# Side-chain changes in a minibinder against histidinol-phosphatase

The target was histidinol-phosphatase, an enzyme of histidine biosynthesis, possibly represented here by a single domain.

Target sequence: MKADYHLHSEFSDDSTEPMENQVERAIEIGLDELCFTDHVDYGIKRDWDDPRGIMYRGGDGVNSSADDREPLANVDYPKYFAKAKRMREEYAGRVSVKAGLEFGIQTGTLGKYRTLFSTYRDDLDFVLLSMHQVDNQEFWNGEYFKGRTQQEYNDAYYDEIYRVQQQFKDYSVLAHLDLLARYDPAGPYPFDKVRDQVAEILKLSIRDGKGIEINTSSWHYGLADTQPSRKILALYKDLGGKVFTFGSDAHKTAFLGDHFADARRIVRDEIGLTEFCTFDHMEPVFHKIED

The site considered here spanned helix, strand and loop, and included target Asp13 and Asp14, Asp67 to Leu72, Trp140, Arg182 to Pro188, His220 to Leu223, and His251 and Lys252. The binder was an 82-residue helical protein.

Starting sequence: MTKKQKRLRRRLKRKLKKRRKDARKFLREVKENPDYKLTDEQIVWHLILYLAGGIDPNRLDIYGVEFKDVLKIAKKLLKEFK

Folding the sequences together gives this model.
């Protein structure tokens, strides 16, 4: 079994790939299954049917006129799930197509995600729990880091994940748990300083029957590791963690399944985890890691 | 390229020149903060983040902007700073 459980289509505001292109690419590279996980980021974005209208990024982090604005919206859910169903039906027998979402959730947005999940639970196979912002401040634009020491923003990041986990159980795996490492303006943050926080997050996820994503886009950000890092993966194994997925975070076809051979080697040969998951209607299905 | 990609490419190219101010501000912050533990490669990465203006740099090419062009500007800024 070969599967990619983190990818985006044109239903994400930072991707232009029609779903068909990702599905055809999955067949070309020999995937047995792919799960669309287009992102939803309440607090930063609005739904297409919000009576206040959608939001716009001011030149994606720059001041701009209305002509320069980029639409900043969540997934168009009815169209998204209808198209994912069509892809599943049209490609049946060639590749398995699953429907998921990436929830960029915060404690201040819990109610929105509860309503979203409850509305679409019968359409969902898989949900990523992602921390894309804290206090509605994003990482890649530098906003989150301003006015905080390295310790303060790392502590607040992991604290927010834990607080969300305590109050929200409608997810499958924690996405790219150490995401800040991509964007930390002060350089690497020692694992020992976050070990206890990360351990409590992982214990709670395991206790709840959830898991982690092993994200391979880390190499595109100049990291010499998966996300989460080898040190976090070793901790996950030591804590008895069993549920995990592989995800490329591909926003274009060229990155689908990228670095999965490296990730399999790390996970199986270095860490010693031997089975990964796919998901069906929010339930994990275990598969042996194969070359 | 898609119609969306072409529109966003033109917009991003116009913004790239304006973003150099933010990139230079980051360079001054690195010089002024002795607790920052950044290699030259990491500094270049952060310069790319500021030049990209809130778009993930590894997704620039889906909007028709070459990563290598942003990288070239970031390296030039670091060289001028030193």
């Amino acid at each position: 079994m070969k599967a990619d459980y983190h990818l985006h289509s044109e239903f994400s505001d930072d991707s232009t790939e029609p779903m068909e292109n990702q599905v055809e690419r999955a067949i070309e590279i020999g995937l047995d299954e792919l799960c669309f996980t287009d992102h939803v980021d309440y607090g930063i974005k609005r739904d297409w049917d919000d009576p206040r209208g959608i939001m716009y990024r001011g030149g994606d982090g720059v001041n701009s006129s209305a002509d320069d604005r980029e639409p900043l919206a969540n997934v168009d859910y009815p169209k998204y799930f209808a198209k994912a169903k069509r892809m599943r039906e049209e490609y049946a027998g060639r590749v398995s197509v699953k429907a998921g979402l990436e929830f960029g959730i915060q404690t201040g947005t819990l109610g929105k995600y509860r309503t979203l999940f409850s509305t679409y639970r019968d359409d969902l196979d898989f949900v990523l729990l992602s921390m894309h912002q804290v206090d509605n401040q994003e990482f890649w634009n530098g906003e989150y880091f301003k006015g905080r020491t390295q310790q303060e923003y790392n502590d607040a990041y992991y604290d927010e994940i834990y607080r969300v986990q305590q109050q929200f159980k409608d997810y499958s795996v924690l996405a790219h748990l150490d995401l800040l490492a991509r964007y930390d303006p002060a350089g690497p943050y020692p694992f020992d300083k976050v070990r206890d926080q990360v351990a409590e997050i992982l214990k709670l996820s395991i206790r709840d029957g959830k898991g982690i994503e092993i994200n391979t886009s880390s190499w595109h950000y100049g990291l010499a590791d998966t996300q989460p890092s080898r040190k976090i993966l070793a901790l996950y194994k030591d804590l008895g963690g069993k549920v995990f997925t592989f995800g490329s975070d591909a926003h274009k076809t060229a990155f689908l399944g990228d670095h999965f051979a490296d990730a399999r080697r790390i996970v199986r040969d270095e860490i010693g985890l031997t089975e990964f998951c796919t998901f069906d209607h929010m339930e994990p299905v275990f598969h042996k890691i194969e070359d | 390229m898609t119609k969306k990609q072409k529109r966003l490419r033109r917009r991003l190219k116009r913004k790239l020149k304006k973003r150099r101010k933010d990139a230079r501000k980051f360079l001054r912050e690195v010089k002024e903060n002795p607790d920052y533990k950044l290699t030259d490669e990491q500094i270049v990465w952060h310069l790319i983040l500021y030049l990209a203006g809130g778009i993930d740099p590894n997704r620039l090419d889906i909007y028709g902007v070459e990563f290598k062009d942003v990288l070239k500007i970031a390296k030039k800024l670091l060289k001028e700073f030193k």

All structures and binding outcomes were computed, and none was measured. Each mutant was built from the running best, initially the starting design, and compared with it.

## K4E/K37D/R59K

K4E/K37D/R59K weakened predicted affinity for the target. Binder Lys4 in helix 1 and Lys37 in the following loop became acidic, while position 59 in helix 3 stayed basic. Neither this mutant nor the starting design could be placed reliably on the target, so no contacts could be assigned. The lost positive charge may have mattered at a site with many carboxylates.

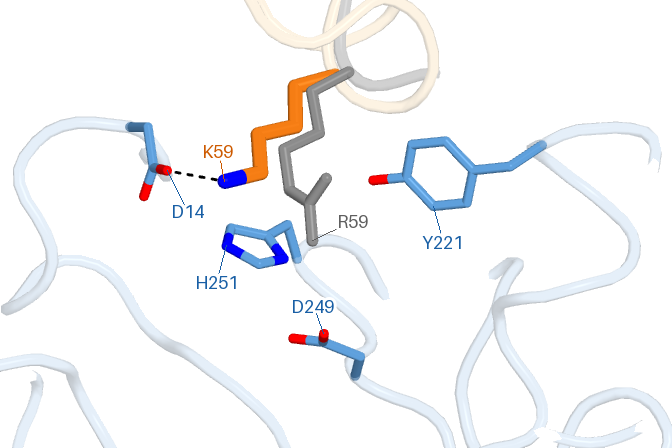
Binder change R59K near target Asp14, Tyr221 and His251, with the old side chain gray, the new one orange and target residues blue. The close-ups each come from a single predicted structure, whose polar contacts are dashed; the text goes by what most predictions agree on, which may be fewer bonds.

## R7F/R14Y/R59L

Predicted binding after R7F/R14Y/R59L was essentially unchanged, and the mutant was not kept. Two arginines in the binder's first helix became aromatic, and Arg59 became aliphatic. The binding mode remained unresolved, but losing positive charge evidently did not always carry a net penalty.

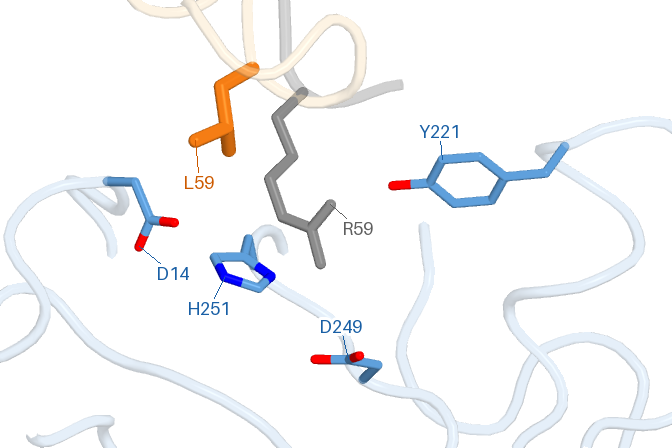
Binder change R59L near target Asp14, Tyr221, Asp249 and His251.

## K4T/L38Q/I62V

The binder bearing K4T/L38Q/I62V was predicted to hold the target less well than the running best. It lost a charge in helix 1, exchanged a hydrophobic loop residue for an amide, and shed a methyl group in helix 3. With no dependable model of the complex, the loss could not be traced to any one change.

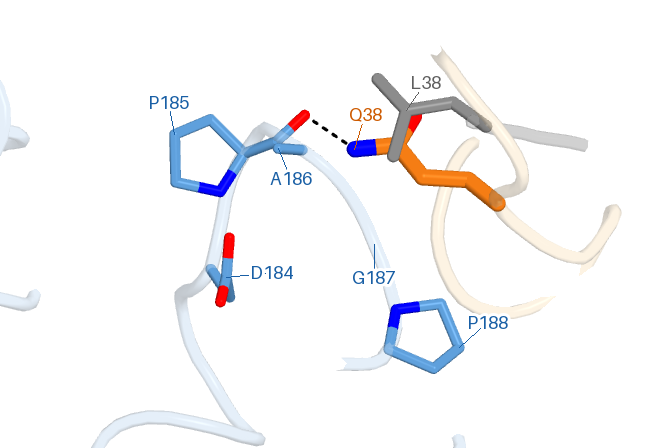
Binder change L38Q beside target Asp184 to Pro188.

## Q42E

With the running best as the baseline, Q42E lowered computed affinity. Binder Gln42, in helix 2, became a carboxylate of nearly the same shape. Charge was therefore a likelier cause than size, although its neighbours on the target were uncertain.

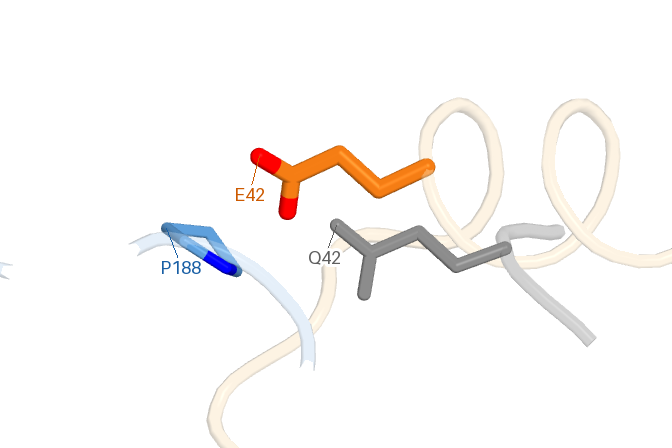
Binder change Q42E near target Pro188.

## N58E

Modelled binding by the N58E mutant trailed that of the running best. A short, neutral amide in the binder's third helix became longer and acidic. Either property could have been unfavorable, and the binder's position was too uncertain to distinguish them.

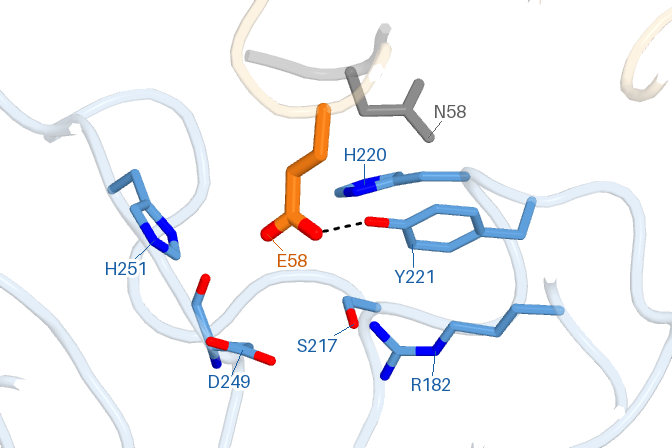
Binder change N58E near target Arg182, Tyr221, Asp249 and His251.

## R19Y

For the R19Y mutant, the expected strength of binding shrank. A flexible cation in the binder's first helix gave way to an aromatic ring. No reliable contacts explained the result, though tyrosine generally supports a helix less well than arginine.

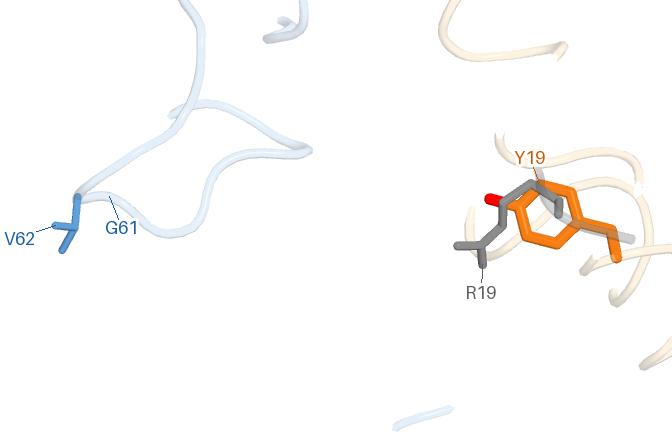
Binder change R19Y near target Gly61 and Val62.

## Q42R

Q42R left predicted affinity about where it was, and the starting design was retained. The complex was again poorly defined. Read alongside Q42E, the result suggested that binder position 42 tolerated a long, positive side chain more readily than a negative one.

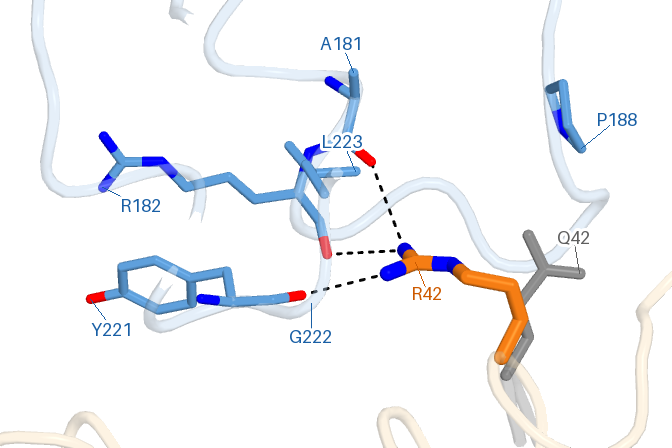
Binder change Q42R near target Arg182, Pro188, Tyr221 and Leu223.

## L38Q

Computed binding after L38Q was reduced. This mutant isolated one change from K4T/L38Q/I62V and showed that it was unfavorable by itself. A preference for a hydrophobic side chain in this binder loop was a reasonable inference, although no target partner could be identified.

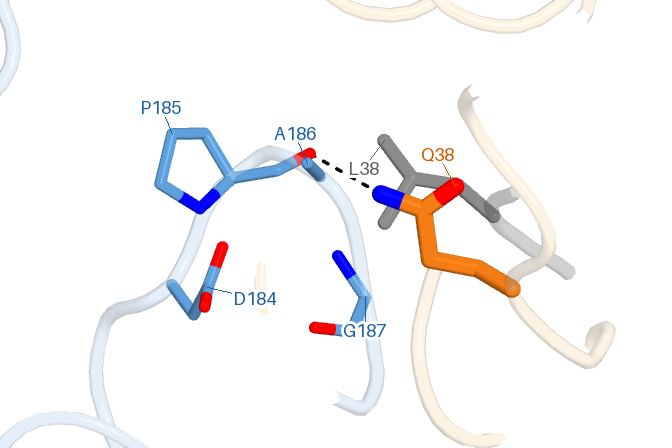
Binder change L38Q beside target Asp184 to Gly187.

## R14L/G54T/D56N

The binder bearing R14L/G54T/D56N was expected to hold the target about as well as the running best, and was not carried forward. Helix 1 lost a positive charge, while the loop after helix 2 lost a flexible glycine and a negative charge. With the interface still undetermined, neutral changes could not be told from offsetting ones.

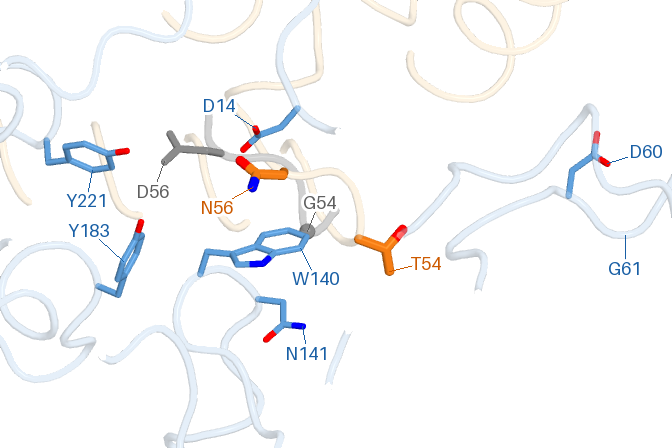
Binder changes G54T/D56N near target Asp14, Asp60, Trp140 and Tyr183.

## Y36Q/Q42N/R59Y

Relative to the running best, Y36Q/Q42N/R59Y lowered predicted affinity. The binder lost an aromatic ring from its first loop, shortened the amide in helix 2, and traded a charge for a ring in helix 3. No trustworthy arrangement on the target emerged to explain the decline.

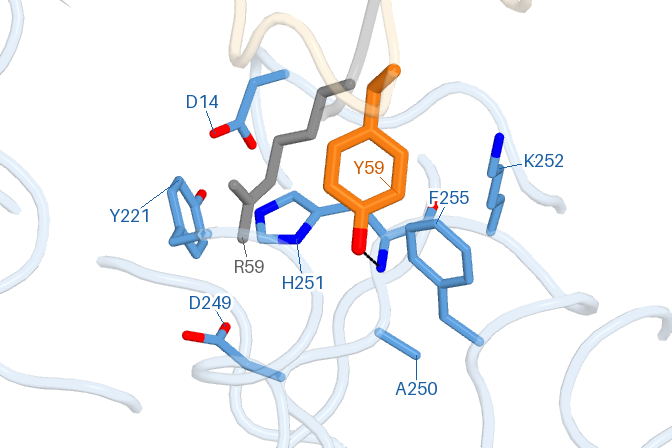
Binder change R59Y near target Asp14, Tyr221, His251 and Phe255.

## L38F/E41D/W45F

Predicted binding by the L38F/E41D/W45F mutant surpassed that of the running best, and all three changes were carried forward. For the first time, the binder took up a well-defined position. Its loop residue Phe38 lay against target Pro185, Ala186 and Gly187. In helix 2, binder Asp41 rested against target Gly222, and binder Phe45 met target Tyr183 and Tyr221.

Proline, alanine and glycine offer a compact, uncharged surface that a phenyl ring can cover, which would also fit the poorer results with glutamine at position 38. Phe45 kept an aromatic face for the tyrosines with less bulk than tryptophan, and Asp41 kept its charge on a shorter side chain. These smaller residues may have let helix 2 settle closer, but no change was tested alone, so the gain belonged to the set.

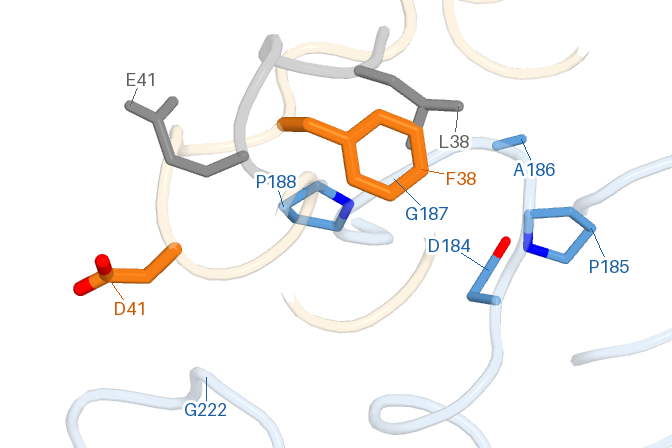
Binder changes L38F/E41D beside target Asp184 to Pro188 and Gly222.

## L71R

For the L71R mutant, the modelled strength of binding grew, making it the running best. Binder position 71, in helix 4, made no persistent contact with the target as either leucine or arginine. Elsewhere, binder Asp56 came to rest against target Trp140, and binder Arg59 approached target Arg57, a potentially repulsive pairing. Direct contacts thus did not explain the gain, which may have reflected overall charge or a shift in how the binder sat.

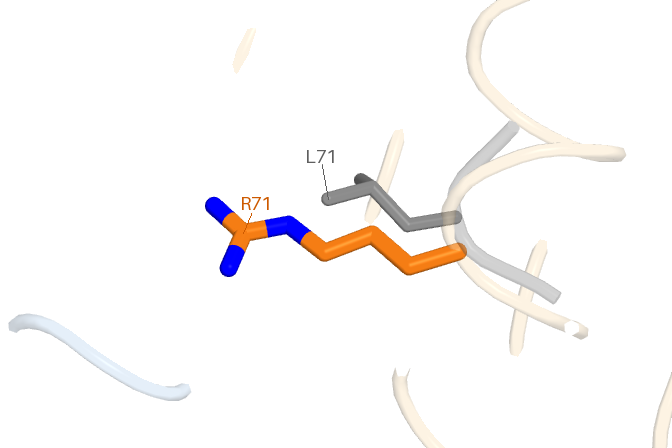
Binder change L71R, with no target residue near enough to be drawn.

## Q42E in the L38F/E41D/W45F/L71R background

In this background, Q42E weakened predicted affinity and was discarded. Both binder Gln42 and its replacement lay against target Leu223, so the contact itself survived. A carboxylate is costlier than an amide to withdraw from water beside a hydrophobic side chain, which could explain the penalty in both backgrounds. Arginine, tolerated earlier, may have been long enough to keep its charge in solvent.

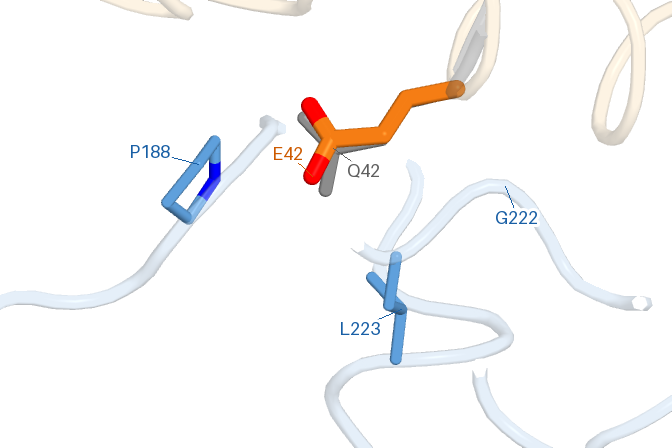
Binder change Q42E near target Pro188, Gly222 and Leu223.

## K4N/R11N/G53N

Expected binding after K4N/R11N/G53N was reduced, and the running best stood. In helix 1, binder Lys4 had formed a hydrogen bond to the backbone of target Asp67, whereas Asn4 bonded to that of target Arg69. Binder Arg11 had made a salt bridge with target Asp68, but Asn11 found no lasting partner. The slight contact of binder loop residue Gly53 with target Asp60, Gly61 and Val62 also disappeared.

New contacts, from binder Asp61 to target Lys252 and from binder Ile62 to target Asp14, evidently did not compensate. The lost salt bridge was a plausible cause, though it was not isolated.

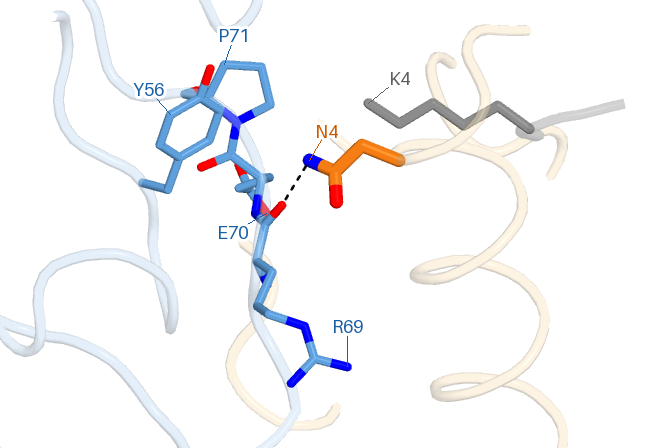
Binder change K4N near target Tyr56, Arg69, Glu70 and Pro71, with the old binder superimposed on the new pose.

## K4R/Y36R/A52L

The binder bearing K4R/Y36R/A52L was predicted to hold the target better than the running best, and replaced it. Binder Arg4 preserved the hydrogen bond that lysine had made to the backbone of target Asp67. In the binder's first loop, Arg36 lay against target Ala186, as tyrosine had, and added a hydrogen bond to the backbone of target Pro185. Binder position 52, in helix 2, had no consistent target contact before or after.

Arginine's long reach and hydrogen-bond donors suit exposed backbone carbonyls. The new bond was therefore an attractive explanation, but the other two changes could also have contributed.

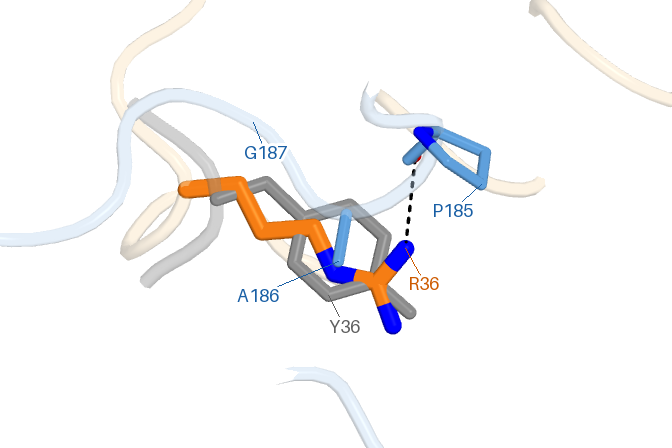
Binder change Y36R beside target Pro185, Ala186 and Gly187.

## K4R/Y36R/L38F/E41D/W45F/A52L/L71R in combination

The best design overall carried these seven changes, and its predicted binding was far better than that of the starting design.

Final sequence: MTKRQKRLRRRLKRKLKKRRKDARKFLREVKENPDRKFTDDQIVFHLILYLLGGIDPNRLDIYGVEFKDVRKIAKKLLKEFK

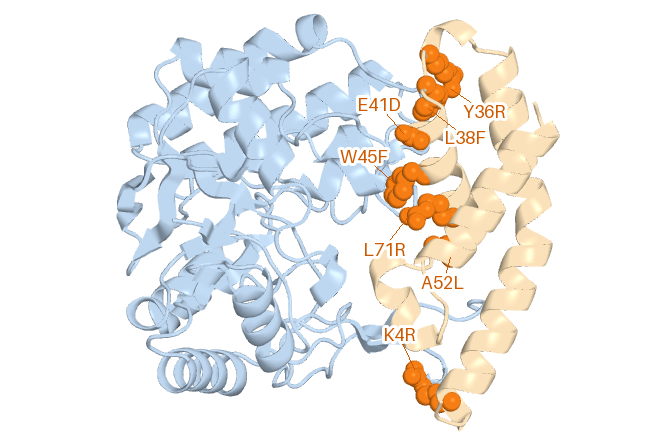
The whole final complex, with the target pale blue, the binder pale orange and side chains that differ from the start as orange spheres.

The predictions favored a binder with aromatic and aliphatic side chains on its first loop and second helix: Phe38 over target Pro185 to Gly187, Phe45 against target Tyr183 and Tyr221, and Leu49 beside target Tyr183. Polar residues accompanied them. Binder Arg36 and His46 formed hydrogen bonds to the backbone of target Pro185 and Asp184, respectively, while the short Asp41 and neutral Gln42 met target Gly222 and Leu223.

The target's acidic patches were matched by basic side chains. Binder Arg7 and Arg11 formed salt bridges with target Asp68, with binder Leu8 alongside and Arg4 bonded to the adjacent target backbone. In helix 3, binder Arg59 paired with target Asp13 and Glu70 despite nearby target Lys45 and Arg57. Binder Tyr63 also hydrogen-bonded to target Glu70, and binder Asn58 lay against target Asp14 and His251. These roles were read from the final model, and none of the salt bridges was tested singly.

The clearest things to avoid, each unfavorable alone in the predictions, were glutamate at binder positions 42 and 58, glutamine at 38 and, for unexplained reasons, tyrosine at 19. On the weaker evidence of combined changes, the predictions also favored keeping long, basic side chains at binder positions 4 and 11.